An arginine stands where the target's last helix gives way to its tail, at one edge of a site that spans alanine-rich helices and the loops beside them. The target is a bacterial HNH domain-containing protein, possibly just one domain of it, and the binder is a nanobody.

Target: MSKKKALRAAFREAVFSRAKHRCECCGVAGFDRQAGSGNGVPLDAHHIEDRHTFAHGGYVLENGIAVCDDCHLKAEAYHMNREPEPGFWPHELYAKIGSSHADALAADAEHAERPSTN

Starting nanobody: QVQLQESGGGLVQAGGSLRLSCAASGRTEIIAIMGWFRQAPGKEREFVAAIRLSLGSTKYVDSVKGRFTISRDNSKNTVYLEMNSLKPEDTAVYYCGASYQLILEGLKESDFAYWGQGTQVTVSS

Predicted complex (target, then binder):
């Protein structure tokens, strides 16, 4: 398994565990879409700010939010056209998980300074 | 998977000091908060202190403020609890925990996904 694939898997697992397998926007119960099946609706681990804006890849909990399909579409509008509906701006999504863009940048930088993953 | 290993517990006289350590191993890049809880016999496990690993911000239960200091050394994946001015009521098993949560306020036992085995701290009068 490549290092990037392993990081993405760990990131998804951590986001869904923090979220207790619920959409962090609307609260609907779900399961990791990449698990194939489960109770409730499929969930994705959405990157609040684009990963390419992070110097070290951006696979940090501080930039990840669990979302159902409906909320995922609303959050994606920021990435597609920079005009999401109210409640789905990055600063609003960060607030839902107790984070900020500054926190996410700091976490990305700090992870680059840690020992290699085991 | 994250594994946590506590060390540094022991017997100490009232007014003394101890330093607890918690070394994390495994997929440590996915945890955001590490902290300490303690449990005296017949009591619920209670929050003592926690630290956000990336930012270094901290939270303490009121009864230990000014006496205990939590710190981290991310290059060693280790968190420390410096306990000074120890009192007999600090006697407990101290548990290290790790959490995916990002918010320090209102942390409960159920917010921690990983736990160490515990280390005994005994403060004699």
């Amino acid at each position: 398994m490549s290092k990037k694939k392993a990081l993405r898997a760990a990131f998804r697992e951590a986001v869904f565990s923090r979220a207790k397998h619920r959409c962090e926007c609307c609260g609907v119960a779900g399961f990791d879409r990449q698990a194939g099946s489960g109770n409730g609706v499929p969930l994705d681990a959405h990157h609040i700010e684009d990963r390419h804006t992070f110097a070290h890849g951006g696979y940090v909990l501080e930039n990840g939010i669990a979302v159902c399909d409906d909320c995922h579409l609303k959050a994606e509008a920021y990435h597609m056209n920079r005009e999401p509906e109210p409640g789905f701006w990055p600063h609003e999504l960060y607030a839902k998980i107790g984070s900020s863009h500054a926190d996410a940048l700091a976490a990305d930088a700090e992870h680059a300074e840690r020992p290699s993953t085991n | 998977q994250v594994q946590l290993q506590e060390s540094g517990g022991g017997l100490v006289q009232a007014g003394g000091s101890l330093r607890l350590s918690c070394a994390a191993s495994g997929r440590t890049e996915i945890i955001a908060i590490m902290g300490w809880f303690r449990q005296a016999p017949g009591k619920e496990r209670e929050f003592v202190a926690a630290i956000r690993l990336s930012l270094g911000s901290t939270k303490y239960v009121d009864s230990v403020k000014g006496r205990f200091t939590i710190s981290r050394d991310n290059s060693k994946n280790t968190v420390y609890l410096e306990m000074n001015s120890l009192k007999p009521e600090d006697t407990a098993v101290y548990y290290c925990g790790a959490s995916y949560q990002l918010i320090l306020e209102g942390l409960k036992e159920s917010d921690f996904a990983y736990w160490g085995q515990g280390t005994q701290v005994t403060v004699s009068s």

Every structure and outcome here comes from computational prediction, and none has been measured. Residues are numbered sequentially along each chain, without an antibody numbering scheme. Each round makes substitutions in the incumbent, the best design so far.

## Round 1: CDR1 and CDR2

The binder's E29 hydrogen-bonds through the backbone to target H111 and rests on T117. Binder S54 lies against target A107 and hydrogen-bonds to E110. Would E29H+S54E disrupt binding?

Result: Yes, predicted binding is severely disrupted, and the incumbent stays. No reliable pose emerges. A glutamate at 54 may be repelled by target D103 and E110, though E29H could also contribute.

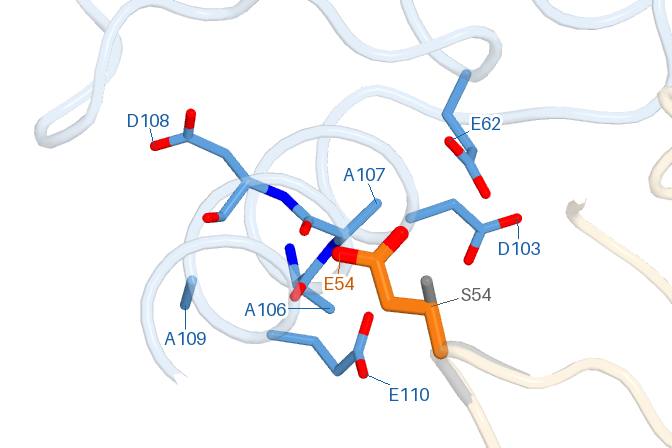
S54E overlaid on the earlier pose near target D103, A107 and E110, with the old side chain gray, the new one orange and target residues blue. Throughout, dashed lines are the polar contacts of just the one model drawn; the text counts only contacts that most of the models share.

## Round 2: CDR2 and CDR3

Binder R52 forms a salt bridge with target D103, L53 grazes E110 and R114, and S54 meets A107 and E110. Binder L102 nestles against target L61, E62 and I97. Is R52S+L53F+S54D+L102I likely to gain or lose affinity?

Result: It is predicted to lose a great deal and is dropped. The model finds no dependable pose. Removing a positive charge and adding a negative one beside an acidic helix is a plausible cause, but no substitution is isolated.

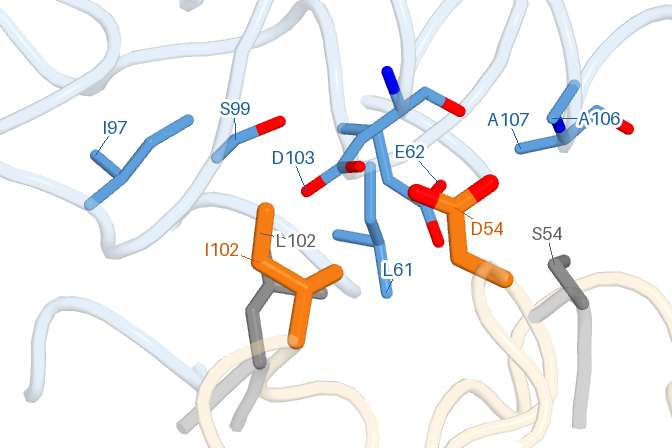
L102I and S54D overlaid on the earlier pose, with target L61, E62, I97, D103 and A107.

## Round 3: Positions 55 and 100

Binder L55 touches target D103, and binder Y100 lies across A14, S17, R18 and L61. Does L55W+Y100F make the association less stable?

Result: Yes, the modelled association is less stable, so the incumbent stands. W55 covers target A102, D103 and A106 and hydrogen-bonds to D103, while F100 no longer reaches R18. The tyrosine hydroxyl may matter, or the tryptophan may fit awkwardly despite its added contacts.

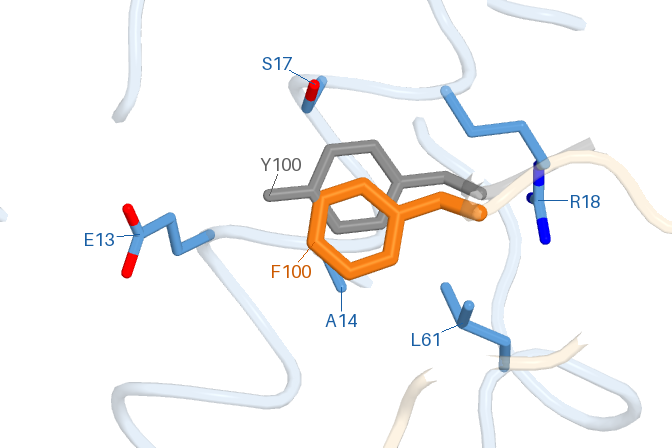
Y100F with target A14, S17, R18 and L61.

## Round 4: Both ends of a CDR1 stretch

Binder T28 makes a backbone hydrogen bond to target R114, and binder A32 just brushes L61 and E62. Any binding penalty from T28N+A32L?

Result: Yes, a large predicted penalty, and the pair is discarded. With no trustworthy pose to inspect, one guess is that leucine needs more room than target L61 and E62 leave.

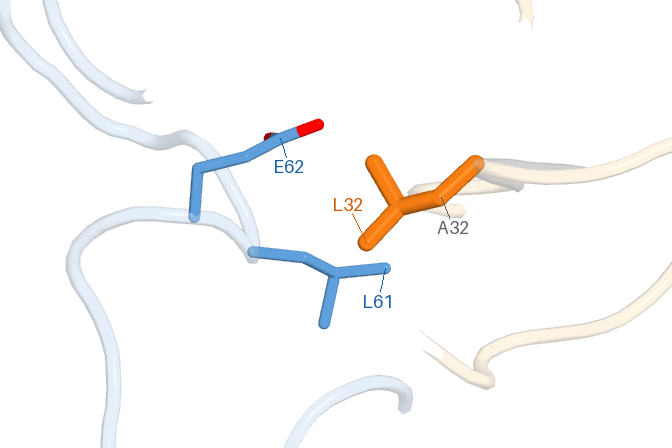
A32L overlaid on the earlier pose beside target L61 and E62.

## Round 5: Positions 55 and 103

Binder L55 sits against target D103, and binder I103 against target G98. Suppose L55N+I103R were present. Would the nanobody become a poorer binder?

Result: No, it is predicted to be a better one and becomes the incumbent. N55 hydrogen-bonds to target D103, and R103 keeps the G98 contact while bonding to the backbone of A95. Binder R52 gains a bond to the G98 backbone, although R27 loses its salt bridge to target E13. Both substitutions put hydrogen-bond donors near target oxygens, so either or both may help.

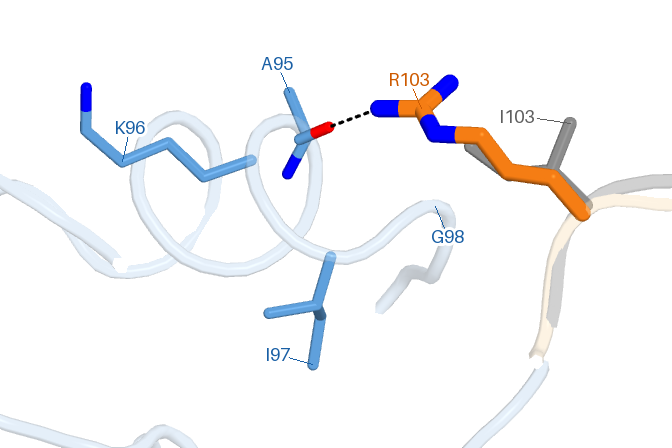
I103R with target A95, K96, I97 and G98.

## Round 6: Positions 26 and 103

Binder G26 forms a backbone hydrogen bond with target T117, and binder R103 engages A95 and G98. Would G26Q+R103D disrupt binding?

Result: Yes, computed binding weakens, and the incumbent is kept. Q26 only skims T117, and the aspartate at 103 finds no lasting partner. It is shorter than arginine and cannot donate to a backbone carbonyl, which may explain part of the loss.

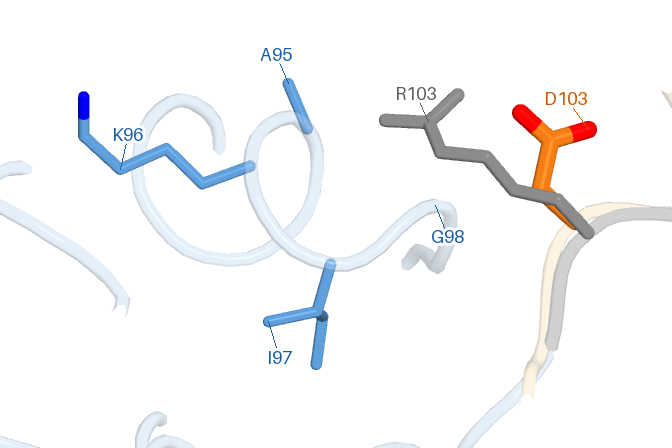
R103D with target A95, K96, I97 and G98.

## Round 7: Two CDR3 residues

Binder Y100 contacts target A14, S17 and L61, while binder L102 contacts L61, E62 and I97. Is Y100D+L102I likely to gain or lose affinity?

Result: A heavy loss is predicted, and neither substitution is kept. No convincing pose remains. Aspartate would replace a broad ring with a charge on a partly nonpolar surface, and isoleucine's earlier branch may fit less well than leucine.

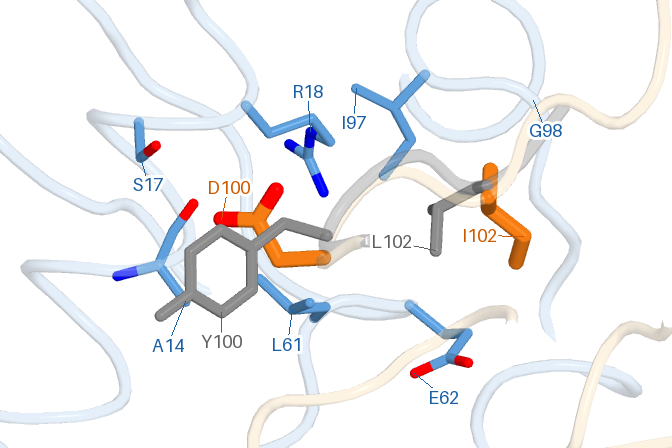
Y100D and L102I overlaid on the earlier pose, with target A14, S17, L61, E62 and I97.

## Round 8: Positions 27 and 31

Binder R27 lightly touches target A6, L7, A10 and N118, and binder I31 grazes R114. Does R27E+I31L make the association less stable?

Result: Yes, it is predicted to be much less stable, and the incumbent holds. E27 merely brushes A10, while L31 gains a backbone hydrogen bond to R114. Farther off, binder R52 loses its G98 bond and its packing on target D103, and framework N74 leaves E110. The local contacts do not explain so large a drop.

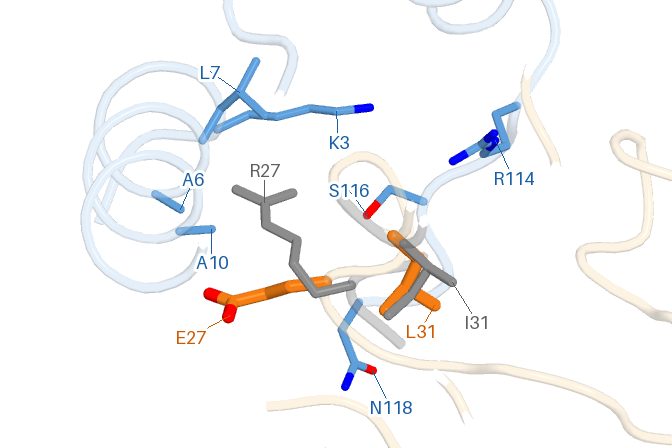
R27E and I31L with target A6, L7, A10, R114 and N118.

## Round 9: Neighbors in CDR1

Binder E29 lies against target L7 and H111, with a backbone hydrogen bond to the latter. Binder I30 touches A10 and A14. Any binding penalty from E29L+I30F?

Result: None; the prediction shows a bonus, and this is the new incumbent. L29 stays on H111 and adds a backbone bond to R114. F30 spreads over target L7, A10, F11, A14, Y59 and H111. This largely nonpolar patch plausibly welcomes hydrophobic side chains, though the two contributions cannot be separated.

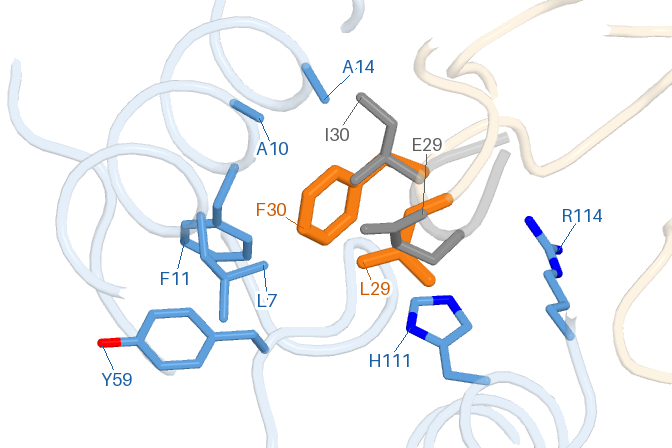
E29L and I30F with target L7, A10, F11, A14, Y59, H111 and R114.

## Round 10: Positions 33 and 110

Binder I33 has no consistent target contact, and binder S110 is just within reach of target K20. Suppose I33T+S110D were present. Would the nanobody become a poorer binder?

Result: No, it is predicted to be about as good as before, and the incumbent remains. T33 also stays clear of the target. D110 forms a salt bridge with K20, and binder R52 gains one with E62. Exposed ion pairs compete with water, which may be why these bring no net benefit.

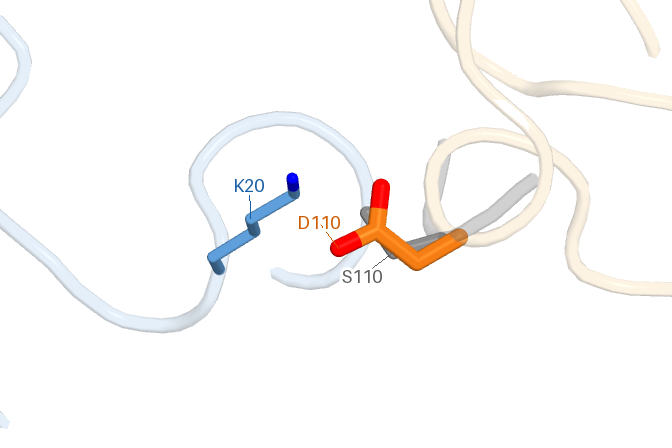
S110D beside target K20.

## Round 11: Positions 28 and 53

Binder T28 has a backbone hydrogen bond to target R114, and binder L53 brushes E110 and R114. Would T28A+L53F disrupt binding?

Result: No, modelled binding looks undisturbed, and the incumbent is unchanged. A28 preserves the backbone bond, which evidently needs no threonine, and F53 leans on R114. This tolerance suggests that L53F was not the main trouble in round 2.

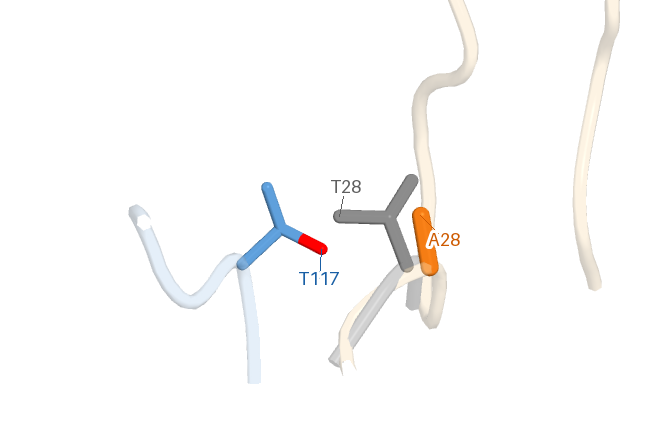
T28A near target T117.

## Round 12: Position 53 and CDR3

Binder L53 grazes target E110 and R114. Binder Y100 covers A14, S17, R18 and L61, L102 meets L61, E62 and I97, and R103 rests on G98 while bonding to the A95 and K96 backbone. Is L53T+Y100F+L102A+R103F likely to gain or lose affinity?

Result: A steep loss is expected, and the variant is set aside. It has no credible pose. Losing the leucine's bulk along with the tyrosine's and arginine's hydrogen-bonding groups probably undermines CDR3's hold.

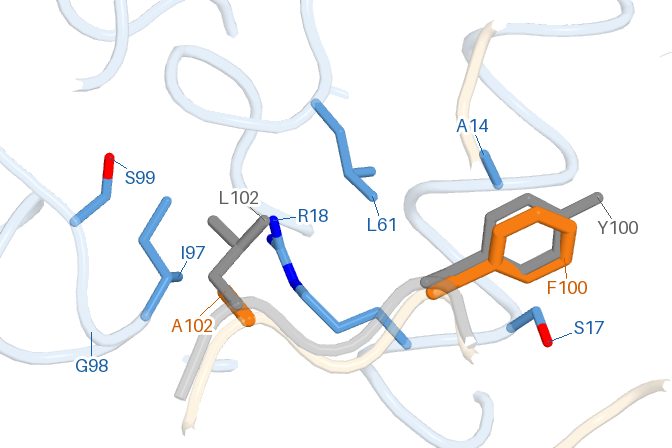
Y100F and L102A with target A14, S17, R18, L61 and I97.

## Round 13: All three loops

Binder T28 makes its backbone bond to target R114, and binder F30 covers L7, A10, F11, A14, Y59 and H111. Binder S57 and G106 have no regular target contact. Does T28D+F30I+S57E+G106N make the association less stable?

Result: No, the computed association becomes more stable, and the variant takes over as incumbent. D28 trades the R114 bond for contact with L7. The restored I30 touches A10, F11, A14, L61 and H111, so the ring seems dispensable. E57 and N106 stay off the target, and binder L29 loses its packing on H111. These contacts leave the gain unexplained.

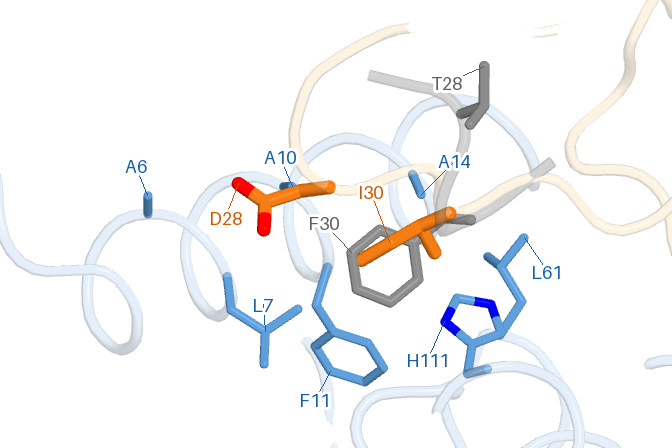
F30I and T28D with target L7, A10, F11, A14, L61 and H111.

## Round 14: Positions 31 and 102

Binder I31 has a backbone hydrogen bond to target R114, and binder L102 sits against L61, E62 and I97. Any binding penalty from I31Y+L102F?

Result: Yes, a severe one is predicted, so the incumbent stays. Y31 keeps the bond, and F102 extends to target R18 and S99. However, binder Y100 loses R18, and binder R52 and R103 lose their bonds to G98 and A95. The larger ring at 102 may push its neighbors out of place, though Y31 could share the blame.

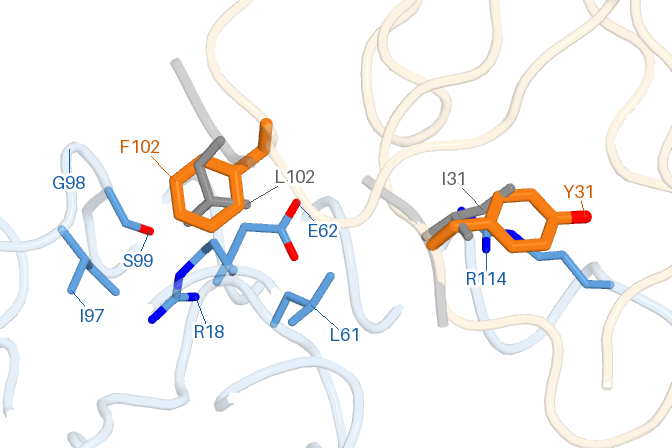
L102F and I31Y with target R18, L61, E62, I97, S99 and R114.

## Round 15: Across CDR1 and CDR2

Binder R27 skims target T117 and N118, L29 has a backbone bond to R114, A32 brushes L61 and E62, and S54 rests on A107. Suppose R27K+L29I+A32V+S54I were present. Would the nanobody become a poorer binder?

Result: Yes, a far poorer one by prediction, and it is not adopted. K27 has no stable contact, and I29 loses the R114 bond. V32 presses on L61 and I54 on A106, A107 and E110, while binder R52 loses its G98 bond and N74 leaves E110. Added bulk at 32 and 54 may wedge the surfaces apart, consistent with rounds 1, 2 and 4.

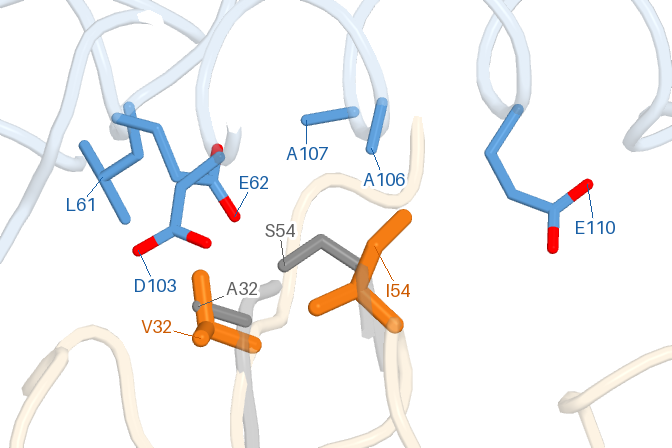
S54I and A32V with target L61, E62, A106, A107 and E110.

## What the target wants

The best design is the round 13 incumbent, predicted to bind far better than the start. It carries T28D+E29L+L55N+S57E+I103R+G106N.

Final nanobody: QVQLQESGGGLVQAGGSLRLSCAASGRDLIIAIMGWFRQAPGKEREFVAAIRLSNGETKYVDSVKGRFTISRDNSKNTVYLEMNSLKPEDTAVYYCGASYQLRLENLKESDFAYWGQGTQVTVSS

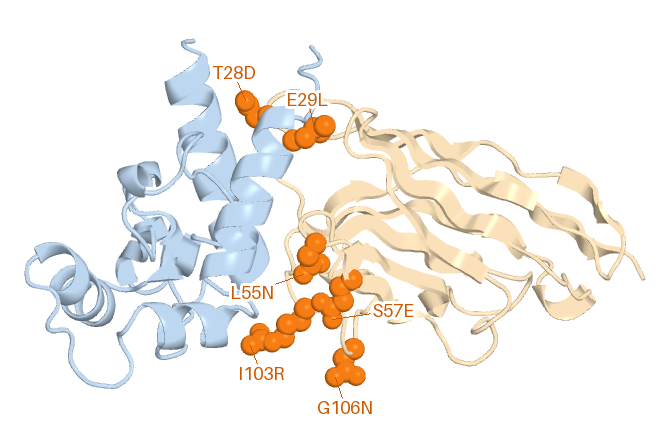
The whole final complex, with the target pale blue, the binder pale orange and side chains that differ from the start as orange spheres.

Substitutions always came in groups, so preferences at single positions are inferences. In the binder's CDR3, the predictions favor tyrosine at 100 across target A14, S17, R18 and L61, and leucine at 102 against L61, E62 and I97. Every variant that changes either fares worse. Binder Q101 bonds to the R18 backbone, and position 103 appears to suit a long donor such as arginine, reaching the A95 backbone.

In CDR1, they favor leucine at 29 and a hydrophobic residue at 30, isoleucine or phenylalanine, on target A10, F11 and A14. Backbone hydrogen bonds link binder positions 26, 29 and 31 to the target's tail at T117 and R114. In CDR2, they favor arginine at 52 for target D103 and G98, a small serine at 54 and a polar asparagine at 55.

The predictions argue against larger side chains at binder positions 32 and 54, acidic ones at 54, 100 and 103, and replacing R27 or I31, though the reason for those two is unclear. Extra contacts alone do not assure better predicted binding, especially when they come at the cost of hydrogen bonds to the target's backbone.